Mutating a minibinder against Finegoldia YjcF

The target is the putative N-acetyltransferase YjcF from Finegoldia.

Target sequence: MNTIIKPFDKLTTQELFNIYKLRVDVFVVEQQCPYHEVDDIDTISHHIYLQNDNSKILAYCRLYKIEDTFHIGRVIASERRKGYGTQIMKTALEFAGQTLHADTIIIEAQTYAQKFYEKLGFTQTSEPFDEDGIPHIQMKYIVS

Starting binder: QRYEADGRHEIATLEAHVAEAEEQLRRAIANRAPYPERRRIAMKLLRLRELLEMVKADASGQGSGMLPLSRR

Computed backbone of the complex, before any changes:
Amino acid sequence: MNTIIKPFDKLTTQELFNIYKLRVDVFVVEQQCPYHEVDDIDTISHHIYLQNDNSKILAYCRLYKIEDTFHIGRVIASERRKGYGTQIMKTALEFAGQTLHADTIIIEAQTYAQKFYEKLGFTQTSEPFDEDGIPHIQMKYIVS
Amino acid sequence: QRYEADGRHEIATLEAHVAEAEEQLRRAIANRAPYPERRRIAMKLLRLRELLEMVKADASGQGSGMLPLSRR
Repeated sequence: MNTIIKPFDKLTTQELFNIYKLRVDVFVVEQQCPYHEVDDIDTISHHIYLQNDNSKILAYCRLYKIEDTFHIGRVIASERRKGYGTQIMKTALEFAGQTLHADTIIIEAQTYAQKFYEKLGFTQTSEPFDEDGIPHIQMKYIVS
Repeated sequence: QRYEADGRHEIATLEAHVAEAEEQLRRAIANRAPYPERRRIAMKLLRLRELLEMVKADASGQGSGMLPLSRR
């Protein structure tokens, strides 16, 4: 089990391919939602993922800063009682706070996962809204 | 601890969203809403039902197990 944290320009072409294949499979194909899933935010992001010994990605997110606000997005995890989603989020929060000196971190969570993020210390900061037809809420984490 | 491992909270949330979208579609049809609006609600319902099945499969140990938690 390996944890990888890389800015965009340090990803190999194979790593980028594996990340995009996973994201498109989940957010576009499985959710049946055509949109421009690959966007320019990737180029300013740290890409954070867990990988098993067979190079399979078990959890992924991207961490980026727009103006003065840190965000985590594109969160995907295997959750079959393995806790990979919890693990990737804790990794991202620790990296943001300790290495990038973030004070706060914003996510736009799918509403069904609200309790998952609350247990990590996020609090809701918006009313529900639809993103690509899927309900979301904004949530905030304050780095301690 | 049986937190999230069985997915009960996530499933219940999605079941509520599905029911809300089903009611929205019924009302849009009954009110003769324009086809683009009816299509938008129907697509939302389809996506919510698919997400519910993904979470159920993950909770039961079936399927790929890769769940979308945040899209942005």

All structures and binding effects here are computed, and none has been tested by experiment.

1. Do His9Arg and Leu67Asp make the binder's association with the target less stable? Prediction: yes, much less stable. In the starting design, our first template, His9 rests against target Lys115, and Leu67 pairs its backbone with target Ala77. The mutant has no reliable modelled position. Placing arginine near a lysine or adding charge to the paired strand could each be responsible.

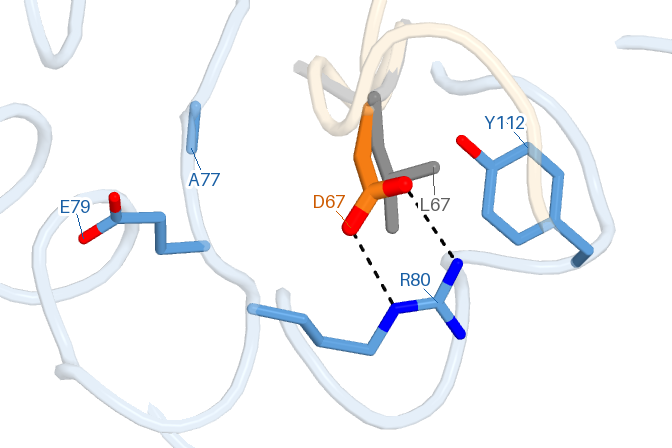
Leu67Asp near target Ala77, Glu79, Arg80 and Tyr112, with the old side chain gray, the new one orange and the target blue. Dashes in these pictures mark polar contacts in a single prediction; some don't hold up in repeat predictions, and the text doesn't count them.

2. How do Arg47Ser and Leu51His affect binding? Prediction: unfavourably, binding suffers. On the binder's second helix, Arg47 hydrogen-bonds to the backbones of target Gln32 and Asp132, while Leu51 leans on target Tyr112. The mutant cannot be placed with confidence. Serine probably lacks the reach, and histidine may be too polar.

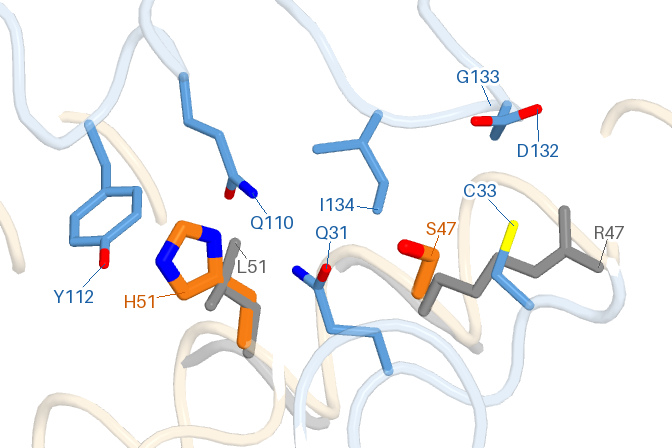
Arg47Ser and Leu51His overlaid on the template's pose, near target Cys33, Tyr112 and Asp132.

3. Relative to the template, would Thr13Ile and Leu46Arg raise or lower binding? Prediction: raise it, most likely. On the first helix, Ile13 keeps threonine's contact with target Tyr112 but offers a greasier surface. Arg46 touches target Gln32, as leucine did, and adds a hydrogen bond. Either could help, and both enter the template.

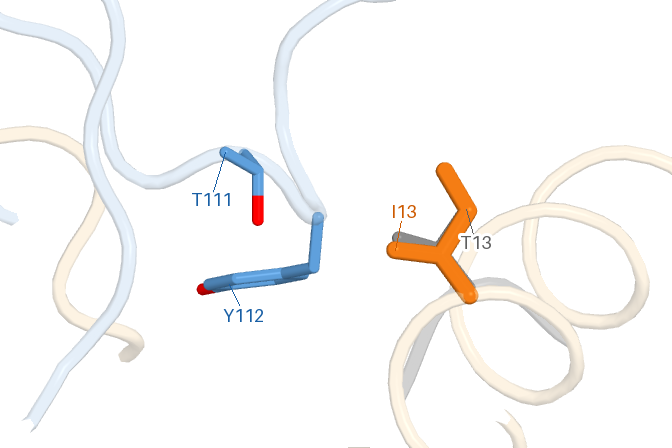
Thr13Ile beside target Thr111 and Tyr112.

4. Do Met66Trp and Pro68Arg make this a weaker binder? Prediction: yes, far weaker. In the binder's tail, Met66 nestles among target Leu22, Leu58, Ile76, Ala77 and Ser78, and Pro68 meets target Val26, Phe27, Gln31 and Gln110. No dependable binding mode emerges for the mutant, perhaps because these sites cannot take larger side chains.

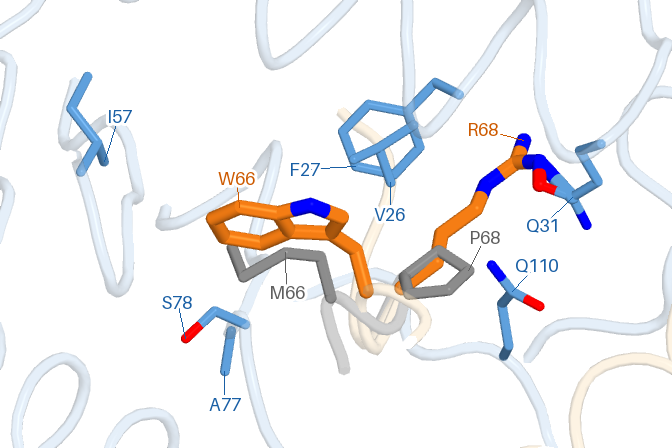
Met66Trp and Pro68Arg with target Val26, Phe27, Gln31, Ala77 and Ser78.

5. If we swap in Leu48Lys, does the binder hold on any differently? Prediction: yes, it holds on better. Leucine lies against target Pro135. Lysine instead forms a salt bridge with target Asp130 and a hydrogen bond to the target's Gly133 backbone. A positive charge seems to suit this acidic patch, even though binder His17 and Arg71 lose hydrogen bonds. Lys48 is carried forward.

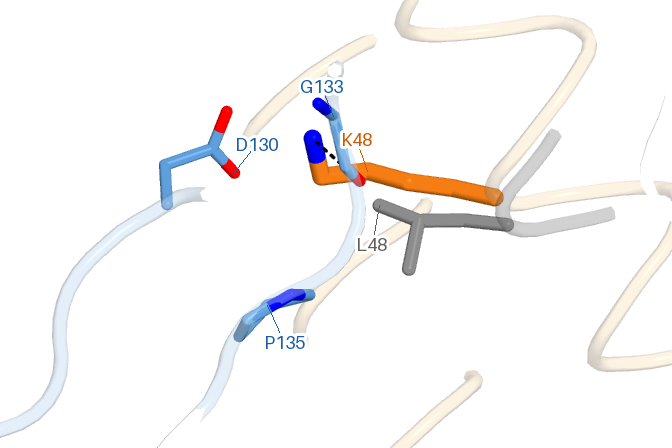
Leu48Lys with target Asp130, Gly133 and Pro135.

6. What's the binding outcome of Asp58Glu? Prediction: a reduction. Both acids form a salt bridge with target Arg80, and glutamate adds hydrogen bonds to the target backbone at Glu79 and Arg80. However, binder His17, Ala59 and Arg71 each lose a contact, so the longer side chain may nudge the binder out of place.

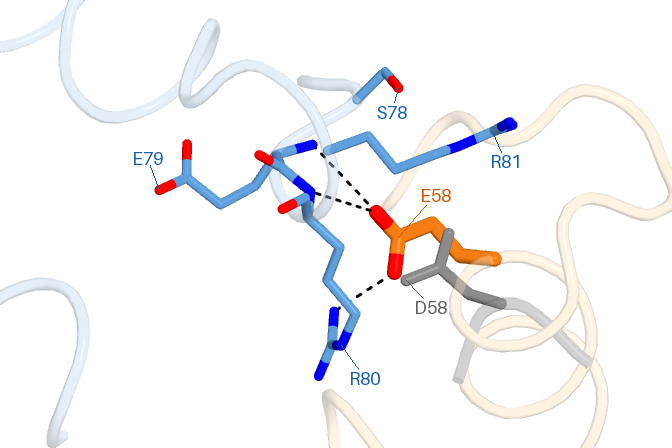
Asp58Glu beside target Ser78, Glu79, Arg80 and Arg81.

7. Does Met66His make the association less stable? Prediction: yes, far less stable. Histidine gains a hydrogen bond to the target's Ile57 backbone but gives up methionine's contacts with target Leu58 and Ala77. Binder Lys48 also loses its salt bridge. This largely hydrophobic pocket appears to prefer a flexible, nonpolar chain to a ring.

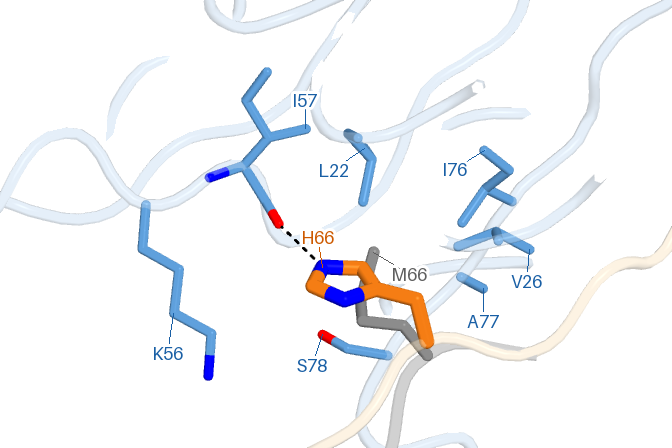
Met66His among target Leu22, Ile57, Ile76, Ala77 and Ser78.

8. What effect do Gly7Ala and Glu50Arg have on binding? Prediction: a favourable one, binding improves. Glu50 only grazes target Glu30 and Gln32, whereas Arg50 hydrogen-bonds to the Glu30 backbone and lies along target Gln31 and Gln32. Reversing the charge plausibly relieves repulsion. Position 7 scarcely meets the target either way, though alanine may steady the first helix, where Asp6 gains a salt bridge to target Lys119. The template takes both mutations.

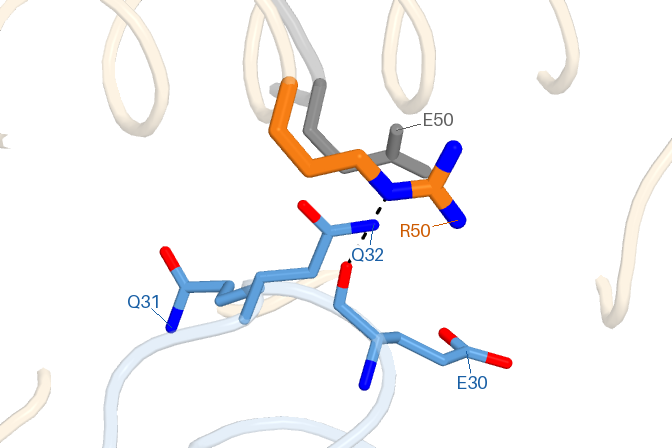
Glu50Arg with target Glu30, Gln31 and Gln32.

9. Would Arg38Ile and Asp58Glu raise or lower binding relative to the template? Prediction: lower it, most likely. Position 38 makes no lasting target contact with either side chain. Glu58 trades aspartate's salt bridge with target Arg80 for a hydrogen bond to its backbone. The result agrees with design 6, although Ile38 may contribute.

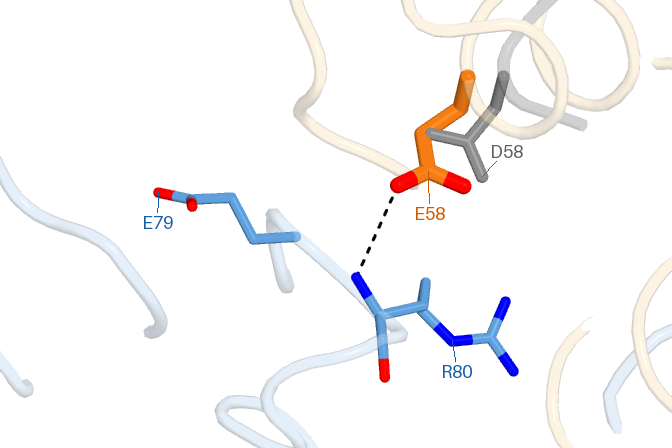
Asp58Glu beside target Glu79 and Arg80.

10. Does His17Tyr make this a weaker binder? Prediction: no, a stronger one. Both rings sit against target Thr111 and Pro135, so the contacts alone do not explain the gain. Tyrosine's larger ring may cover that surface more fully. Tyr17 joins the template.

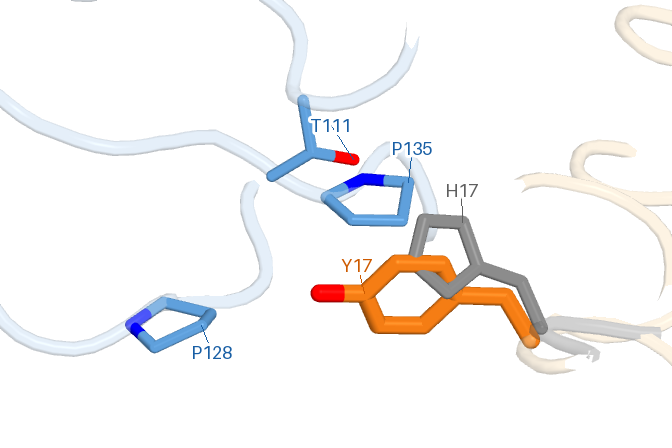
His17Tyr near target Thr111, Pro128 and Pro135.

11. With Arg72Tyr swapped in, does the binder grip any differently? Prediction: yes, it loses much of its hold. At the binder's C-terminus, Arg72 forms salt bridges with target Glu108 and Glu131. Tyrosine still touches both and hydrogen-bonds to Glu131, but cannot balance their charge, which is the likely cost. Binder Lys48 loses its salt bridge too.

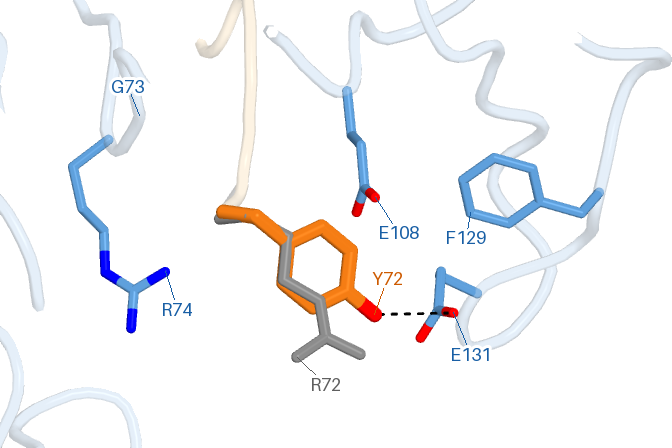
Arg72Tyr with target Arg74, Glu108 and Glu131.

12. What happens to binding with Ala7Gly and Asp58Asn? Prediction: a large reduction. Neutral asparagine loses the salt bridge to target Arg80 and only brushes that loop. Glycine drops alanine's faint Arg80 contact and may loosen the first helix, where Tyr3 and Asp6 lose contacts. Their shares of the loss cannot be separated.

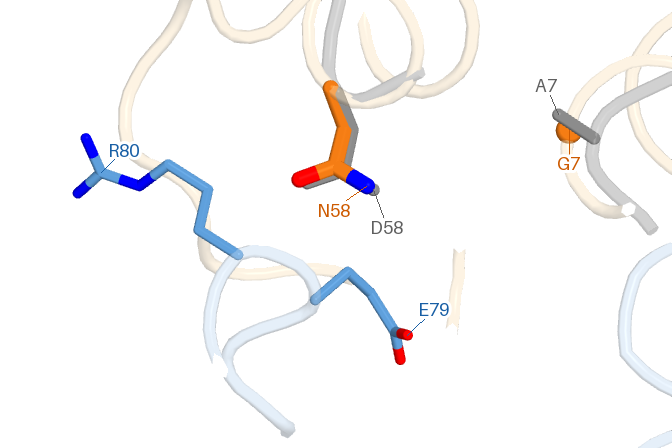
Asp58Asn and Ala7Gly near target Glu79 and Arg80.

13. Do Asp6Asn and Ala59Met make the association less stable? Prediction: yes, it becomes less stable. Asn6 cannot keep aspartate's salt bridge with target Lys119, and Met59, like alanine, merely skims target Arg80 and Arg81. The lost charge pair is the likelier cause, though it is not tested alone.

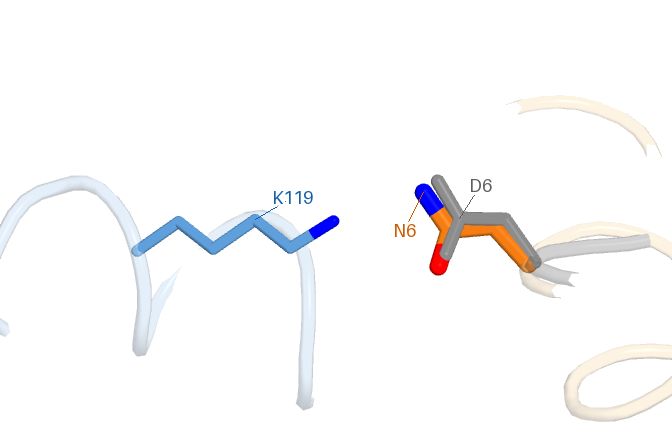
Asp6Asn beside target Lys119.

14. How does Pro68Tyr affect binding? Prediction: very unfavourably, binding suffers badly. Tyrosine keeps proline's target neighbours and adds hydrogen bonds to target Gln31 and Gln110, while binder Ser70 and Arg71 each lose a contact. That hardly explains so large a drop. Proline's compact ring may fit better and hold the strand in shape.

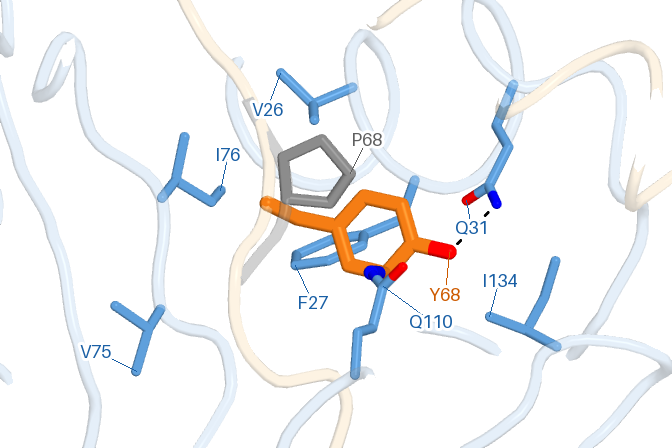
Pro68Tyr among target Val26, Phe27, Gln31 and Gln110.

15. Should Ala7Val and Leu69Phe raise or lower binding? Prediction: lower it, most likely. Leu69 tucks against target Val75, Phe116 and Tyr117. Phenylalanine keeps these and also reaches target Ala77, Glu79 and Ala113, which may amount to crowding. Val7 makes no persistent target contact and is less suited to a helix, and nearby binder Glu10 loses its salt bridge with target Arg80. Either mutation could be costly.

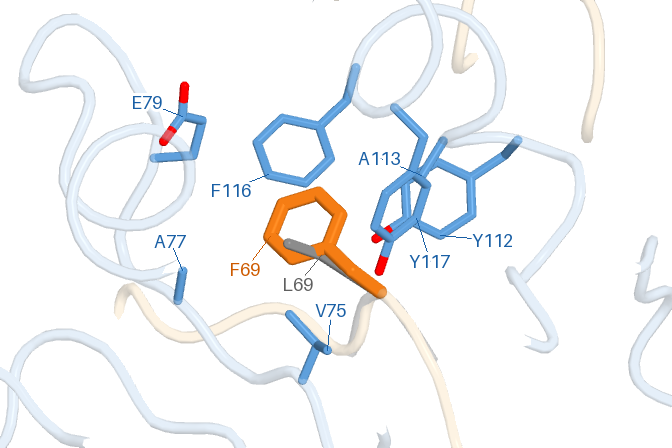
Leu69Phe among target Val75, Ala77, Phe116 and Tyr117.

16. Do Arg46Ala and Arg71Lys weaken the binder? Prediction: yes, it is weaker. Ala46 loses the hydrogen bond to target Gln32. Lys71 retains the salt bridge to target Asp132, but loses the one to Glu131 and the contacts with target Phe27 and Ile134. Arginine's broad, flat tip probably serves more partners, though both mutations remove interactions.

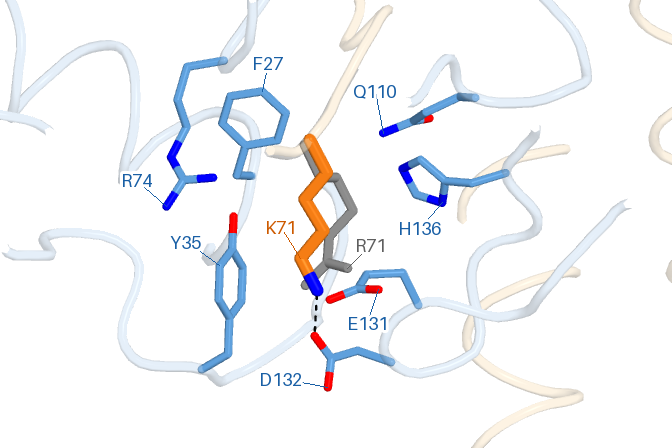
Arg71Lys with target Phe27, Tyr35, Glu131, Asp132 and His136.

17. If we swap in Ser70Met, does the binder hold on any differently? Prediction: yes, its hold is far weaker. Serine fits against target Val75 and Ile107 and hydrogen-bonds to the target's Glu108 backbone. Methionine keeps the strand pairing and touches more residues, including target Gly73 and Tyr117, but forfeits that bond. The site seems to want something small and polar.

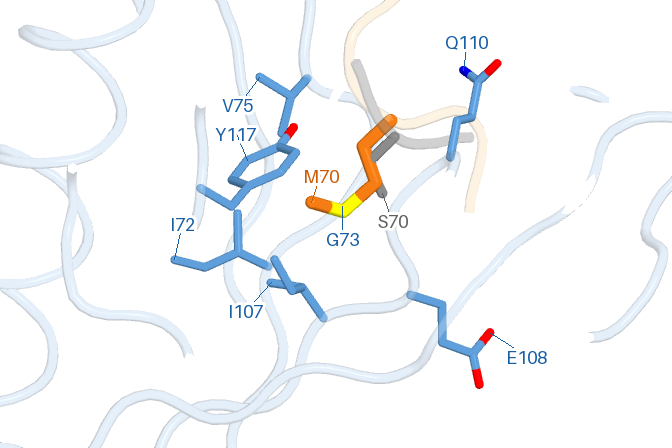
Ser70Met among target Gly73, Val75, Ile107, Glu108 and Tyr117.

18. What's the binding outcome of Met54Tyr and Pro68Phe? Prediction: a large reduction. Tyr54 keeps methionine's contact with target Glu30 but not Gln31. Phe68 leaves proline's site and loses the backbone hydrogen bond to target Tyr112, while binder Gly65 and Met66 also shed contacts. As in design 14, a large ring at position 68 may unsettle the tail, though Tyr54 could add to the loss.

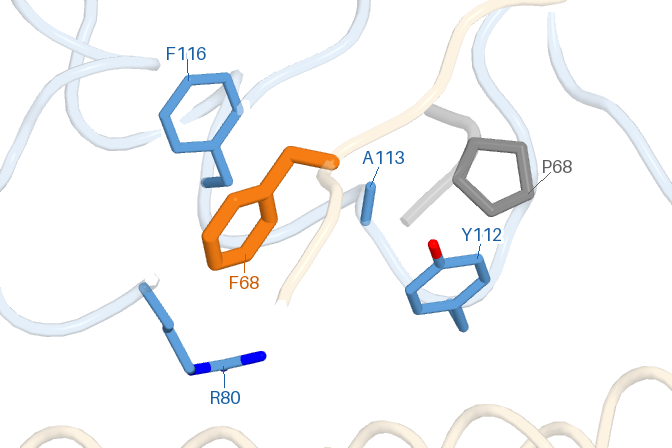
Pro68Phe near target Arg80, Tyr112, Ala113 and Phe116, with the template overlaid on the mutant's pose.

The best binder overall is design 10, which carries Gly7Ala, Thr13Ile, His17Tyr, Leu46Arg, Leu48Lys and Glu50Arg. It is predicted to bind far better than the starting design, with a confidently modelled interface.

Final sequence: QRYEADARHEIAILEAYVAEAEEQLRRAIANRAPYPERRRIAMKLRRKRRLLEMVKADASGQGSGMLPLSRR

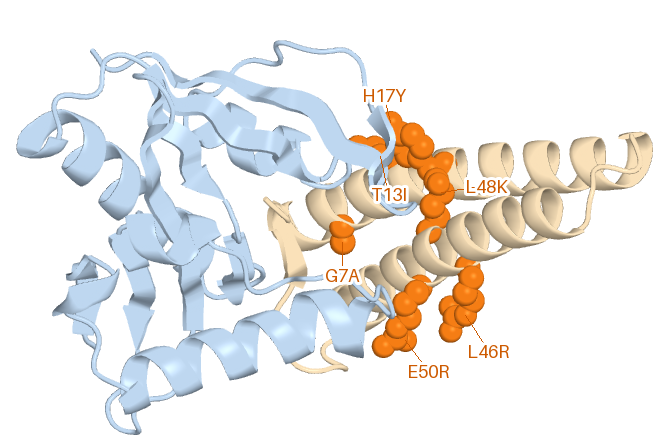
The final complex, with the target pale blue, the binder pale orange and side chains that differ from the start as orange spheres.

So what does this target want? The predictions favour a tail that pairs its backbone with target Arg74, Val75 and Ala77 and keeps its original side chains. That means flexible, nonpolar Met66, compact Pro68, aliphatic Leu69, small, polar Ser70, and arginines at 71 and 72 facing target Glu108, Glu131 and Asp132.

On the binder's helices, they favour hydrophobic residues at 13, 14, 51 and 55 against target Tyr112, and tyrosine at 17 against target Pro135. Positive side chains at 44 and 48 pair with target Asp130, and arginines at 46, 47 and 50 address the target's Glu30 to Cys33 stretch. Aspartates at 6 and 58 complement target Lys119 and Arg80, respectively.

The predictions argue against rings at 66, bulk at 68 to 70, lengthening Asp58 and neutralising salt bridges, although some of that evidence comes from paired mutations. Extra contacts do not guarantee better predicted binding, since Glu58, Tyr68 and Met70 each add some and still fare worse.